# Editing a nanobody against the nucleotide-binding protein AM1_1863

Target, AM1_1863 from Acaryochloris marina: MASTCSFDIVSDFEWQELVNAIDQANREIKARYDLKDTKTEIKLDPTEITISTDSEFTLDAVHNVLQTKAVKRKLSLKIFDYGIIESASGNRVRQAIKLQKGIDTELAKKISKLIRTDYKKVQASIQGEVVRVSSKSKDDLQQVMQDLKQEDWPVALQFTNYR

Starting nanobody: QVQLVESGGGLVQAGGSLRLSCAASGRISNINSMGWYRQAPGKQRELVAAIGSLGSTIYGDFVKGRFTISRGNAKNTVYLQMNSLSVEDTAVYYCAASRRTLLGPSAYNSNYYDYWGQGTQVTVSS

This is the structural model for those sequences.
């Protein structure tokens, strides 16, 4: 009886790398002539980043710094879900950026449908925030992985837990 | 999924005016800037104007006060009022939107725009 191969589709990021990226961003903001006097704060909480700064124009520069440090730390920019920009007291601006982690039910169904449509011998199972993909054909699993990598998903996908 | 739909393009004589409109629909809650790019034949896309969610604006250097970007009351619609048009303004004009605020040098980088319309042709005759 041929054994079944599998892998998991997840969406995750290294928390310590995000902490490090934000520390590096804050250091650059404190040093840059154009940013050091803006009283910019980047606060990290478990599910979101909060940015406070002195204008929409400064916020654009802060986004660039944050994204540069995140990319340097090999974080996907798709982890950042930018919220609306709010006016705050003193003509300042504030923005929450939700951190995207896990695969929600709607996305999991889309991934499962794509696999079922194109690969009759491949099974996809939704298990919480993970999609498990299994088949007796290792070649089919490799092709599924390549096809998924070529699609533009709303979150960063990783393929792990090979069995 | 965000869809951007442009309108208001067409043929106009030099010195004339046009008003372009762009309406965003779909999952628009994360759009923090909208704007206009243009592309003439054989040229790269270039920024015309962008507007942030709080109303701040930036313009491409060639605009020189001739064009004005504005927002509709619902904040999912942007307008481009184009005055004093010349033949050099002939191009396809694209609506673009971003999840980021793009109000400094990054507004000029088309790669930062997440969503694009199909474009509307503006033709200025001499």
């Amino acid at each position: 009886m041929a054994s079944t191969c599998s892998f998991d589709i997840v969406s995750d990021f290294e928390w310590q790398e995000l902490v490090n990226a934000i520390d590096q961003a804050n250091r650059e903001i404190k040093a840059r002539y154009d940013l050091k006097d803006t009283k910019t704060e980047i606060k990290l909480d478990p599910t979101e980043i909060t940015i406070s700064t002195d204008s929409e124009f400064t916020l654009d520069a802060v986004h660039n710094v944050l994204q540069t440090k995140a990319v340097k730390r090999k974080l996907s920019l798709k982890i950042f879900d930018y919220g609306i920009i709010e006016s705050a007291s003193g003509n300042r601006v504030r923005q929450a950026i939700k951190l995207q982690k896990g695969i929600d039910t709607e996305l999991a169904k889309k991934i499962s449908k794509l696999i079922r449509t194109d690969y009759k011998k491949v099974q996809a199972s939704i298990q919480g925030e993970v999609v498990r993909v299994s088949s007796k054909s290792k070649d089919d699993l490799q092709q599924v992985m390549q096809d998924l990598k070529q699609e533009d998903w709303p979150v960063a996908l990783q393929f792990t837990n090979y069995r | 999924q965000v869809q951007l739909v442009e309108s208001g393009g067409g043929l106009v004589q030099a010195g004339g005016s046009l008003r372009l409109s762009c309406a965003a629909s779909g999952r628009i809650s994360n759009i923090n800037s909208m704007g206009w790019y243009r592309q003439a034949p054989g040229k790269q896309r270039e920024l015309v104007a962008a507007i942030g969610s709080l109303g701040s604006t930036i313009y491409g250097d060639f605009v020189k006060g001739r064009f004005t970007i504005s927002r509709g009351n619902a904040k999912n619609t942007v307008y481009l009022q184009m005055n004093s048009l010349s033949v050099e303004d002939t191009a396809v004009y694209y609506c673009a939107a971003s999840r980021r605020t793009l109000l400094g040098p990054s507004a000029y980088n088309s790669n930062y725009y997440d969503y694009w319309g199909q474009g509307t042709q503006v033709t200025v005759s001499s």

The site on the target combines a helical stretch, from Glu56 to Gln67, with neighbouring strand and loop residues that include Asp81 to Ser87. It offers acidic groups at Glu56, Asp60 and Asp81, and nonpolar surface at Phe57, Leu59 and Ile85. All three binding loops of the nanobody (CDR1, CDR2 and CDR3) reach it.

Every structure and every effect on binding described here is computed, not measured. Edits are always to the binder, and residues are numbered sequentially along each chain, not by an antibody scheme.

## 1. Positions 57 and 103

The candidate has aspartate in place of Thr57 and lysine in place of Leu103. Thr57 only grazes target Phe57, while Leu103 rests against target Glu56 and Phe57 and hydrogen-bonds through its backbone to Asp60. It scores far below the starting design, which remains the running best. No reliable pose emerges. Losing leucine's nonpolar contact or adding an acid near an acidic surface could each be responsible.

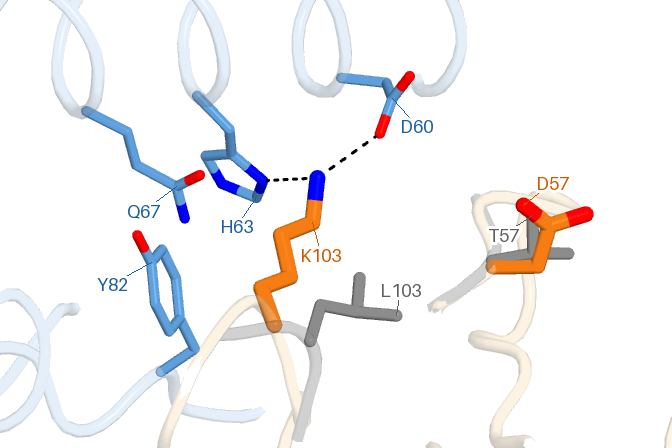
Lysine in place of Leu103 and aspartate in place of Thr57, with the old binder laid onto the new pose, old side chains in gray, new ones in orange, and target Asp60, His63, Gln67 and Tyr82 in blue. Throughout, dashed lines are the polar contacts of just the one model drawn; only those that persist from model to model count as bonds in the text.

## 2. Positions 100 and 102

CDR3 takes isoleucine in place of Arg100 and phenylalanine in place of Leu102. Arg100 forms a salt bridge with target Asp60, hydrogen-bonds to Asn64 and Gln67, and lies against His63, Gln67 and Tyr82; Leu102 just brushes Asp60. Predicted affinity is lower, and both edits are dropped. The binder cannot be placed with confidence, plausibly because isoleucine supplies none of arginine's polar contacts, though the edits are not separated.

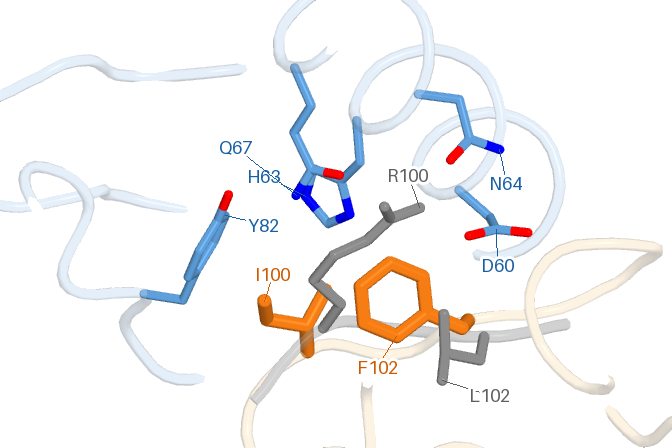
Isoleucine in place of Arg100 and phenylalanine in place of Leu102, with target Asp60, His63, Asn64, Gln67 and Tyr82.

## 3. Position 101

The single edit is isoleucine in place of Thr101, which sits against target Glu56 and Ile85. The modelled interface improves greatly, and this candidate becomes the running best. Ile101 keeps both contacts and adds target Leu59 and Asp60, while binder Ser56 settles against Glu56. A larger, wholly nonpolar side chain probably fits the surface around Leu59 and Ile85 better than threonine does.

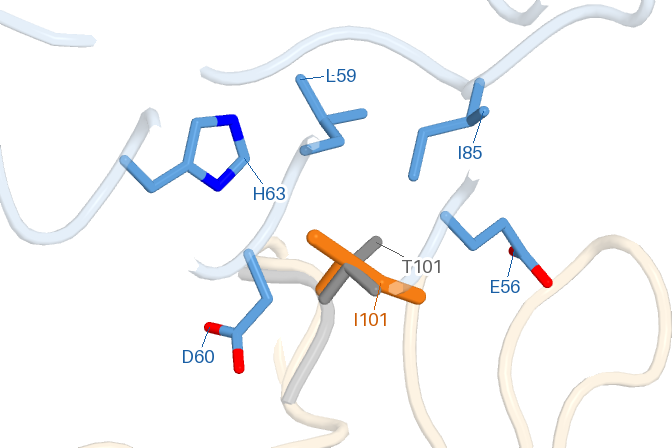
Isoleucine in place of Thr101, with target Glu56, Leu59, Asp60, His63 and Ile85.

## 4. Positions 54 and 102

This candidate carries histidine in place of Leu54 and lysine in place of Leu102. Leu54, in CDR2, contacts target Glu56, Ile85 and Val93 and makes a backbone hydrogen bond to Glu56; Leu102 hardly reaches target Asp60. The pair underperforms badly in silico and is discarded. There is no dependable pose. Polar histidine may suit the Ile85 and Val93 surface poorly, but the lysine could also contribute.

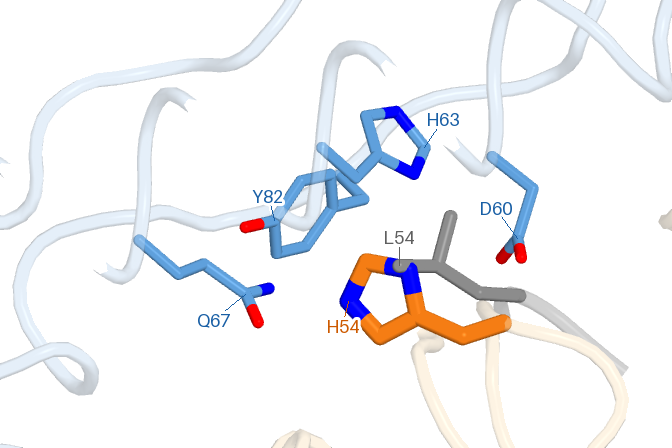
Histidine in place of Leu54, with the old binder laid onto the new pose and target Asp60, His63, Gln67 and Tyr82 drawn.

## 5. Positions 101 and 114

The edits are threonine in place of Ile101 and asparagine in place of Asp114. Ile101 touches target Glu56, Leu59, Asp60 and Ile85, whereas Asp114 has no stable contact. The candidate scores below the running best and is set aside. Thr101 retains only Glu56, and Asn114 stays off the target. Together with candidate 3, this points to lost packing at position 101.

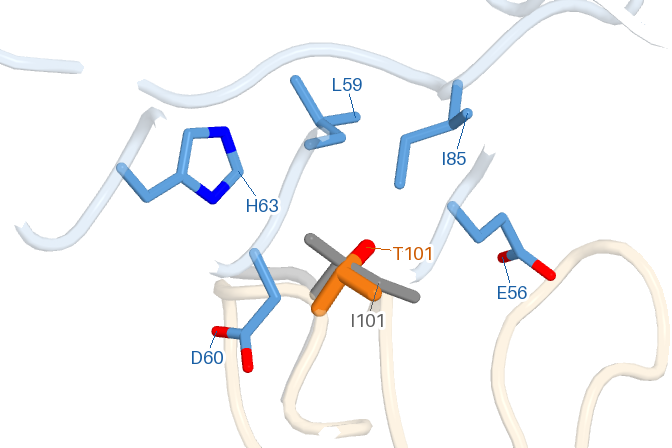
Threonine in place of Ile101, with target Glu56, Leu59, Asp60, His63 and Ile85.

## 6. Positions 57 and 112

Alanine in place of Thr57 accompanies leucine in place of Tyr112. The old residues make only glancing contact, with target Phe57 and Gln67 respectively. Predicted affinity is higher, and both edits are carried forward. Ala57 still grazes Phe57, Leu112 has no lasting contact, and binder Ile101 now also reaches target His63. A small shift of CDR3 may help, but neither edit can be credited alone.

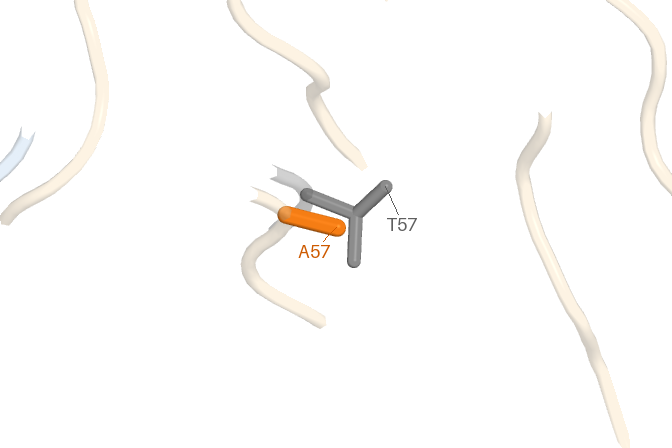
Alanine in place of Thr57, with no target residue close enough to draw.

## 7. Positions 29 and 113

The candidate has threonine in place of Ser29 in CDR1 and tryptophan in place of Tyr113 in CDR3. Neither old residue holds a contact with the target. It scores slightly above the running best and replaces it. The new residues also stay off the target, but binder Asn30 gains contact with target Gly83, binder Ile58 meets target Phe57, and binder Arg99 forms a salt bridge with target Asp81. Any benefit is probably indirect.

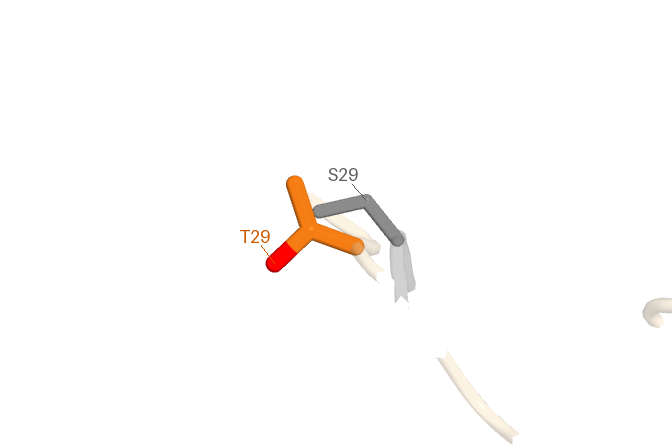
Threonine in place of Ser29, with no target residue near enough to show.

## 8. Positions 98 and 108

CDR3 receives alanine in place of Ser98 and arginine in place of Tyr108, both at positions without steady target contact. The pair is predicted to boost binding slightly and joins the running best. Neither new residue engages the target, although the backbone of binder Leu103 picks up a hydrogen bond to target Asp60. The contacts do not show which edit matters.

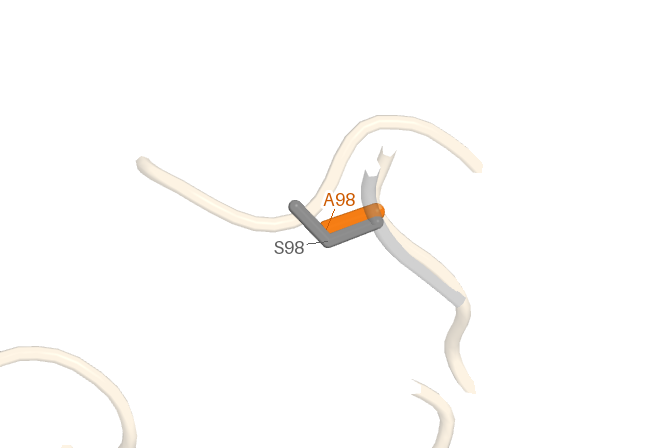
Alanine in place of Ser98, with no target residue within drawing range.

## 9. Positions 101 and 113

The edits are proline in place of Ile101 and tyrosine in place of Trp113. Ile101 lies against target Glu56, Leu59, Asp60, His63 and Ile85; Trp113 has no regular partner. The modelled interface deteriorates, so neither is kept. Pro101 loses Glu56 but holds the rest, and several contacts elsewhere lapse, including that of binder Leu54 with target Ser87. Proline may cover the patch less fully or constrain the loop, though its effect is not isolated.

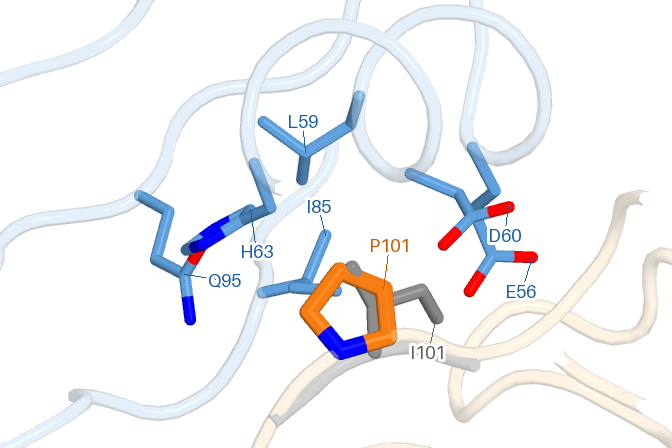
Proline in place of Ile101, with target Glu56, Leu59, Asp60, His63, Ile85 and Gln95.

## 10. Position 100

This candidate has tyrosine in place of Arg100, which bonds to target Asp60, Asn64 and Gln67 and also leans on His63 and Tyr82. It underperforms the running best in silico and is dropped. Tyr100 contacts only Tyr82. A neutral, rigid ring apparently cannot reproduce arginine's charge pairing and spread of hydrogen bonds.

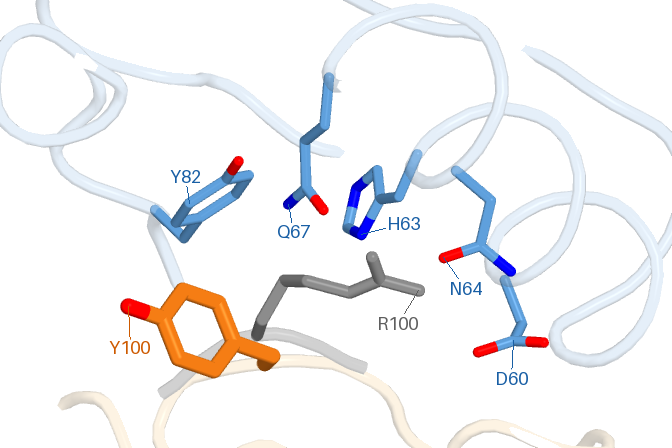
Tyrosine in place of Arg100, with target Asp60, His63, Asn64, Gln67 and Tyr82.

## 11. Positions 52 and 56

CDR2 takes histidine in place of Gly52 and tyrosine in place of Ser56. Gly52 skims target Glu56, while Ser56 hydrogen-bonds to it through both backbone and side chain and touches target Phe57. Predicted affinity is far lower, and the running best stands. No trustworthy pose is found. Either bulky side chain could crowd the turn that holds Glu56.

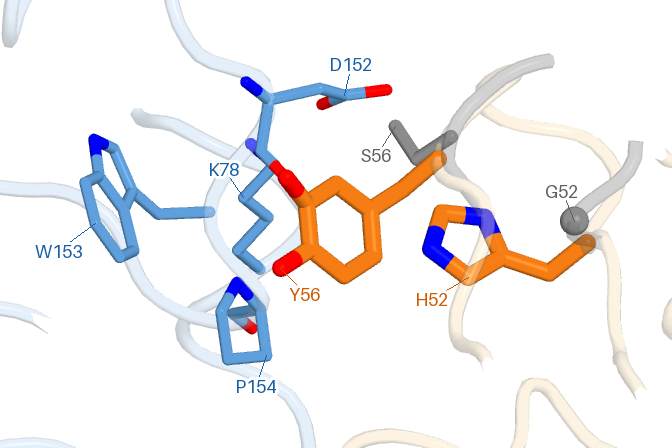
Tyrosine in place of Ser56 and histidine in place of Gly52, with the old binder laid onto the new pose and target Lys78, Asp152, Trp153 and Pro154 drawn.

## 12. Position 58

The edit is valine in place of Ile58, a CDR2 residue resting on target Phe57. The candidate scores about level with the running best and is not adopted. The shorter valine loses that contact, while binder Asn30 and Ser53 gain contacts with target Ile84. The packing at position 58 seems either minor or easily offset.

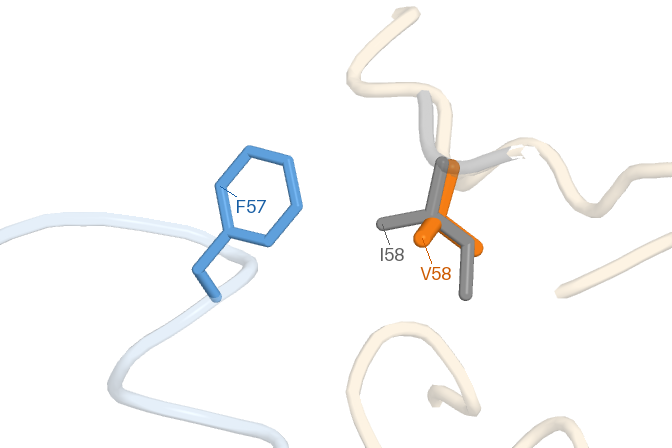
Valine in place of Ile58, with target Phe57.

## 13. Positions 53 and 102

Tyrosine stands in place of both Ser53 and Leu102. Ser53 makes a backbone hydrogen bond to target Glu56, and Leu102 lightly brushes target Asp60. Predicted affinity is essentially unchanged, and the running best stays. Tyr53 keeps the bond and adds packing on target Ile84 and Ile85, while Tyr102 remains marginal. Contacts lost by binder Asn30 and Arg99 may cancel the gain.

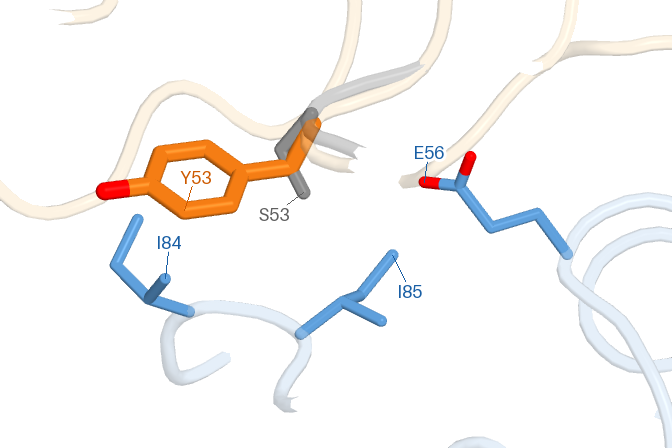
Tyrosine in place of Ser53, with target Glu56, Ile84 and Ile85.

## 14. Position 100

The candidate carries threonine in place of Arg100, whose target partners are Asp60, His63, Asn64, Gln67 and Tyr82. The edit is predicted to diminish binding and is not kept. Thr100 touches only Tyr82, as tyrosine does in candidate 10. Since small and large replacements both lose the helix contacts, arginine's combination of reach and charge probably matters more than bulk.

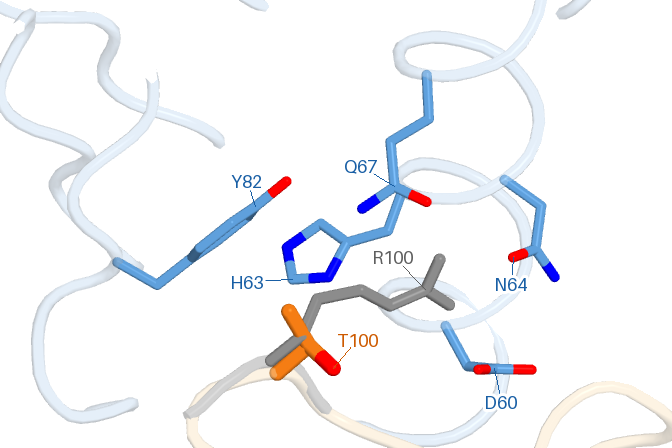
Threonine in place of Arg100, with target Asp60, His63, Asn64, Gln67 and Tyr82.

## 15. Position 58

Here the edit is phenylalanine in place of Ile58, which contacts target Phe57. The candidate performs much like the running best in silico, and isoleucine stays. Phe58 scarcely meets the target ring, so no close aromatic pairing appears. As with valine, the result suggests a tolerant position.

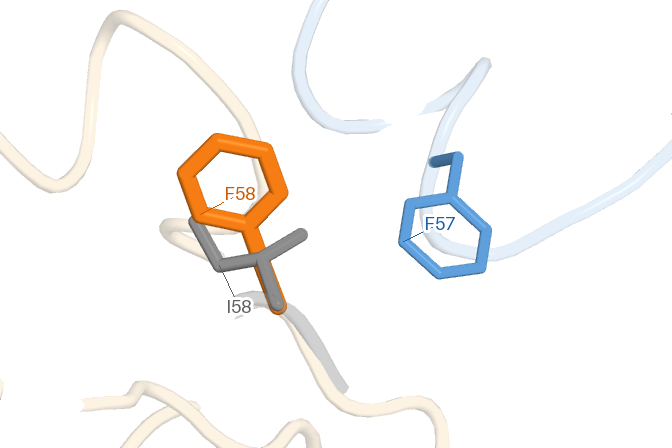
Phenylalanine in place of Ile58, with target Phe57.

## 16. Position 32

CDR1 has glutamine in place of Asn32, which hydrogen-bonds to the backbone of target Gly83 and Ile85 and lies against Ile84 and Ile85. The candidate scores slightly below the running best and is dropped. Gln32 keeps the Gly83 bond and the Ile85 packing but loses the other contacts. Its extra methylene may put the amide out of register with the target backbone.

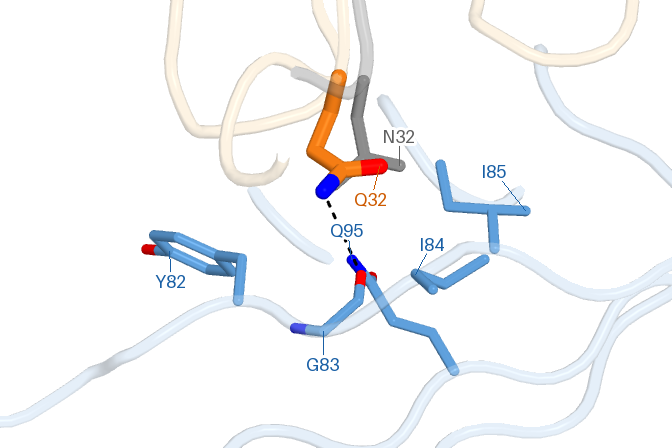
Glutamine in place of Asn32, with target Tyr82, Gly83, Ile84, Ile85 and Gln95.

## 17. Position 32

The edit is tryptophan in place of Asn32, whose contacts run from target Gly83 to Ile85. The modelled interface rates about the same, and asparagine is retained. Trp32 hydrogen-bonds to the backbone of target Tyr82 and covers Tyr82, Gly83 and Ile84. The broad ring may make up for the lost bonds in a way glutamine does not.

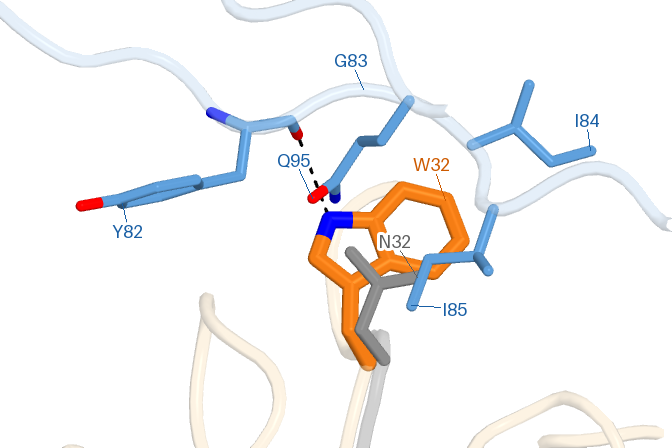
Tryptophan in place of Asn32, with target Tyr82, Gly83, Ile84, Ile85 and Gln95.

## 18. Positions 108 and 112

Tyrosine in place of both Arg108 and Leu112 restores two starting residues, at positions that currently lack stable target contact. Predicted affinity barely moves, and the running best is unchanged. Neither tyrosine engages the target. This hints that the gains in candidates 6 and 8 owe more to Ala57 and Ala98, although neither alanine is tested alone.

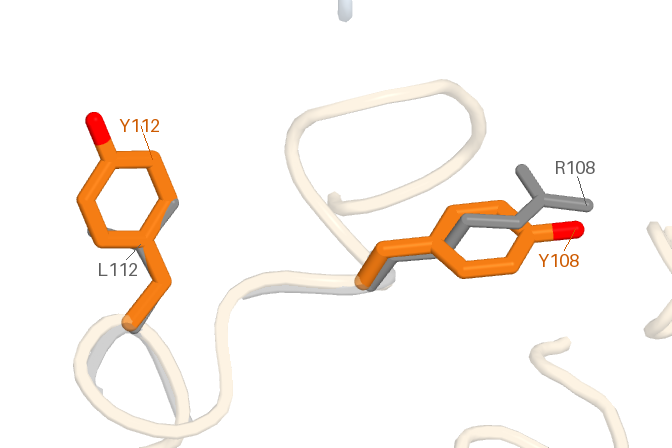
Tyrosine in place of Arg108 and Leu112, with no target residue close enough to draw.

## The best design and what the predictions favor

Candidate 8 is the overall best, scoring far above the start with a confidently predicted interface. It carries Thr29, Ala57, Ala98, Ile101, Arg108, Leu112 and Trp113.

Final nanobody: QVQLVESGGGLVQAGGSLRLSCAASGRITNINSMGWYRQAPGKQRELVAAIGSLGSAIYGDFVKGRFTISRGNAKNTVYLQMNSLSVEDTAVYYCAAARRILLGPSARNSNLWDYWGQGTQVTVSS

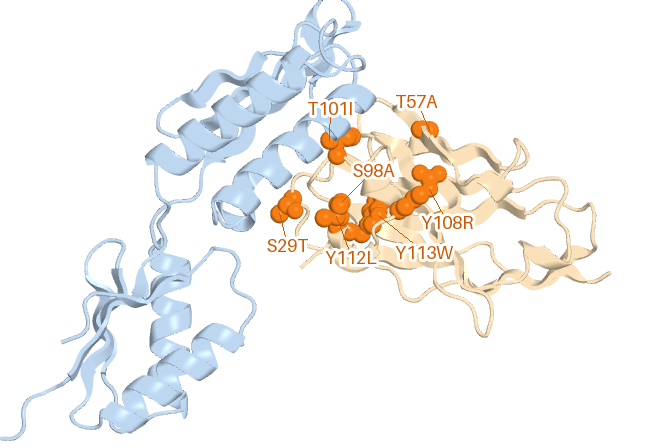
The whole final complex, with the target in pale blue, the binder in pale orange and the side chains that differ from the start as orange spheres.

The predictions favor a CDR3 that pairs charge with nonpolar packing. Arginine at binder position 100 ties together target Asp60, Asn64 and Gln67. Isoleucine at 101, the only edit shown alone to give a large predicted gain, spans target Leu59 and Ile85. Binder Leu103 covers target Glu56 and Phe57, and it joins binder Gly104 and Ser106 in hydrogen-bonding to target Asp60.

In CDR2, the favored design surrounds target Glu56 with backbone hydrogen bonds from positions 53 to 56 and sets Leu54 against target Ile85 and Val93. In CDR1, position 32 bonds to the target backbone, where asparagine and tryptophan do about equally well and glutamine slightly less so. Position 58 accepts other nonpolar residues, and 53 and 102 together accept tyrosine.

The predictions argue against replacing binder Arg100 or returning to threonine at 101. On the weaker evidence of paired edits, they also disfavor proline at 101, bulky residues at 52 and 56, histidine at 54 with lysine at 102, and aspartate at 57 with lysine at 103.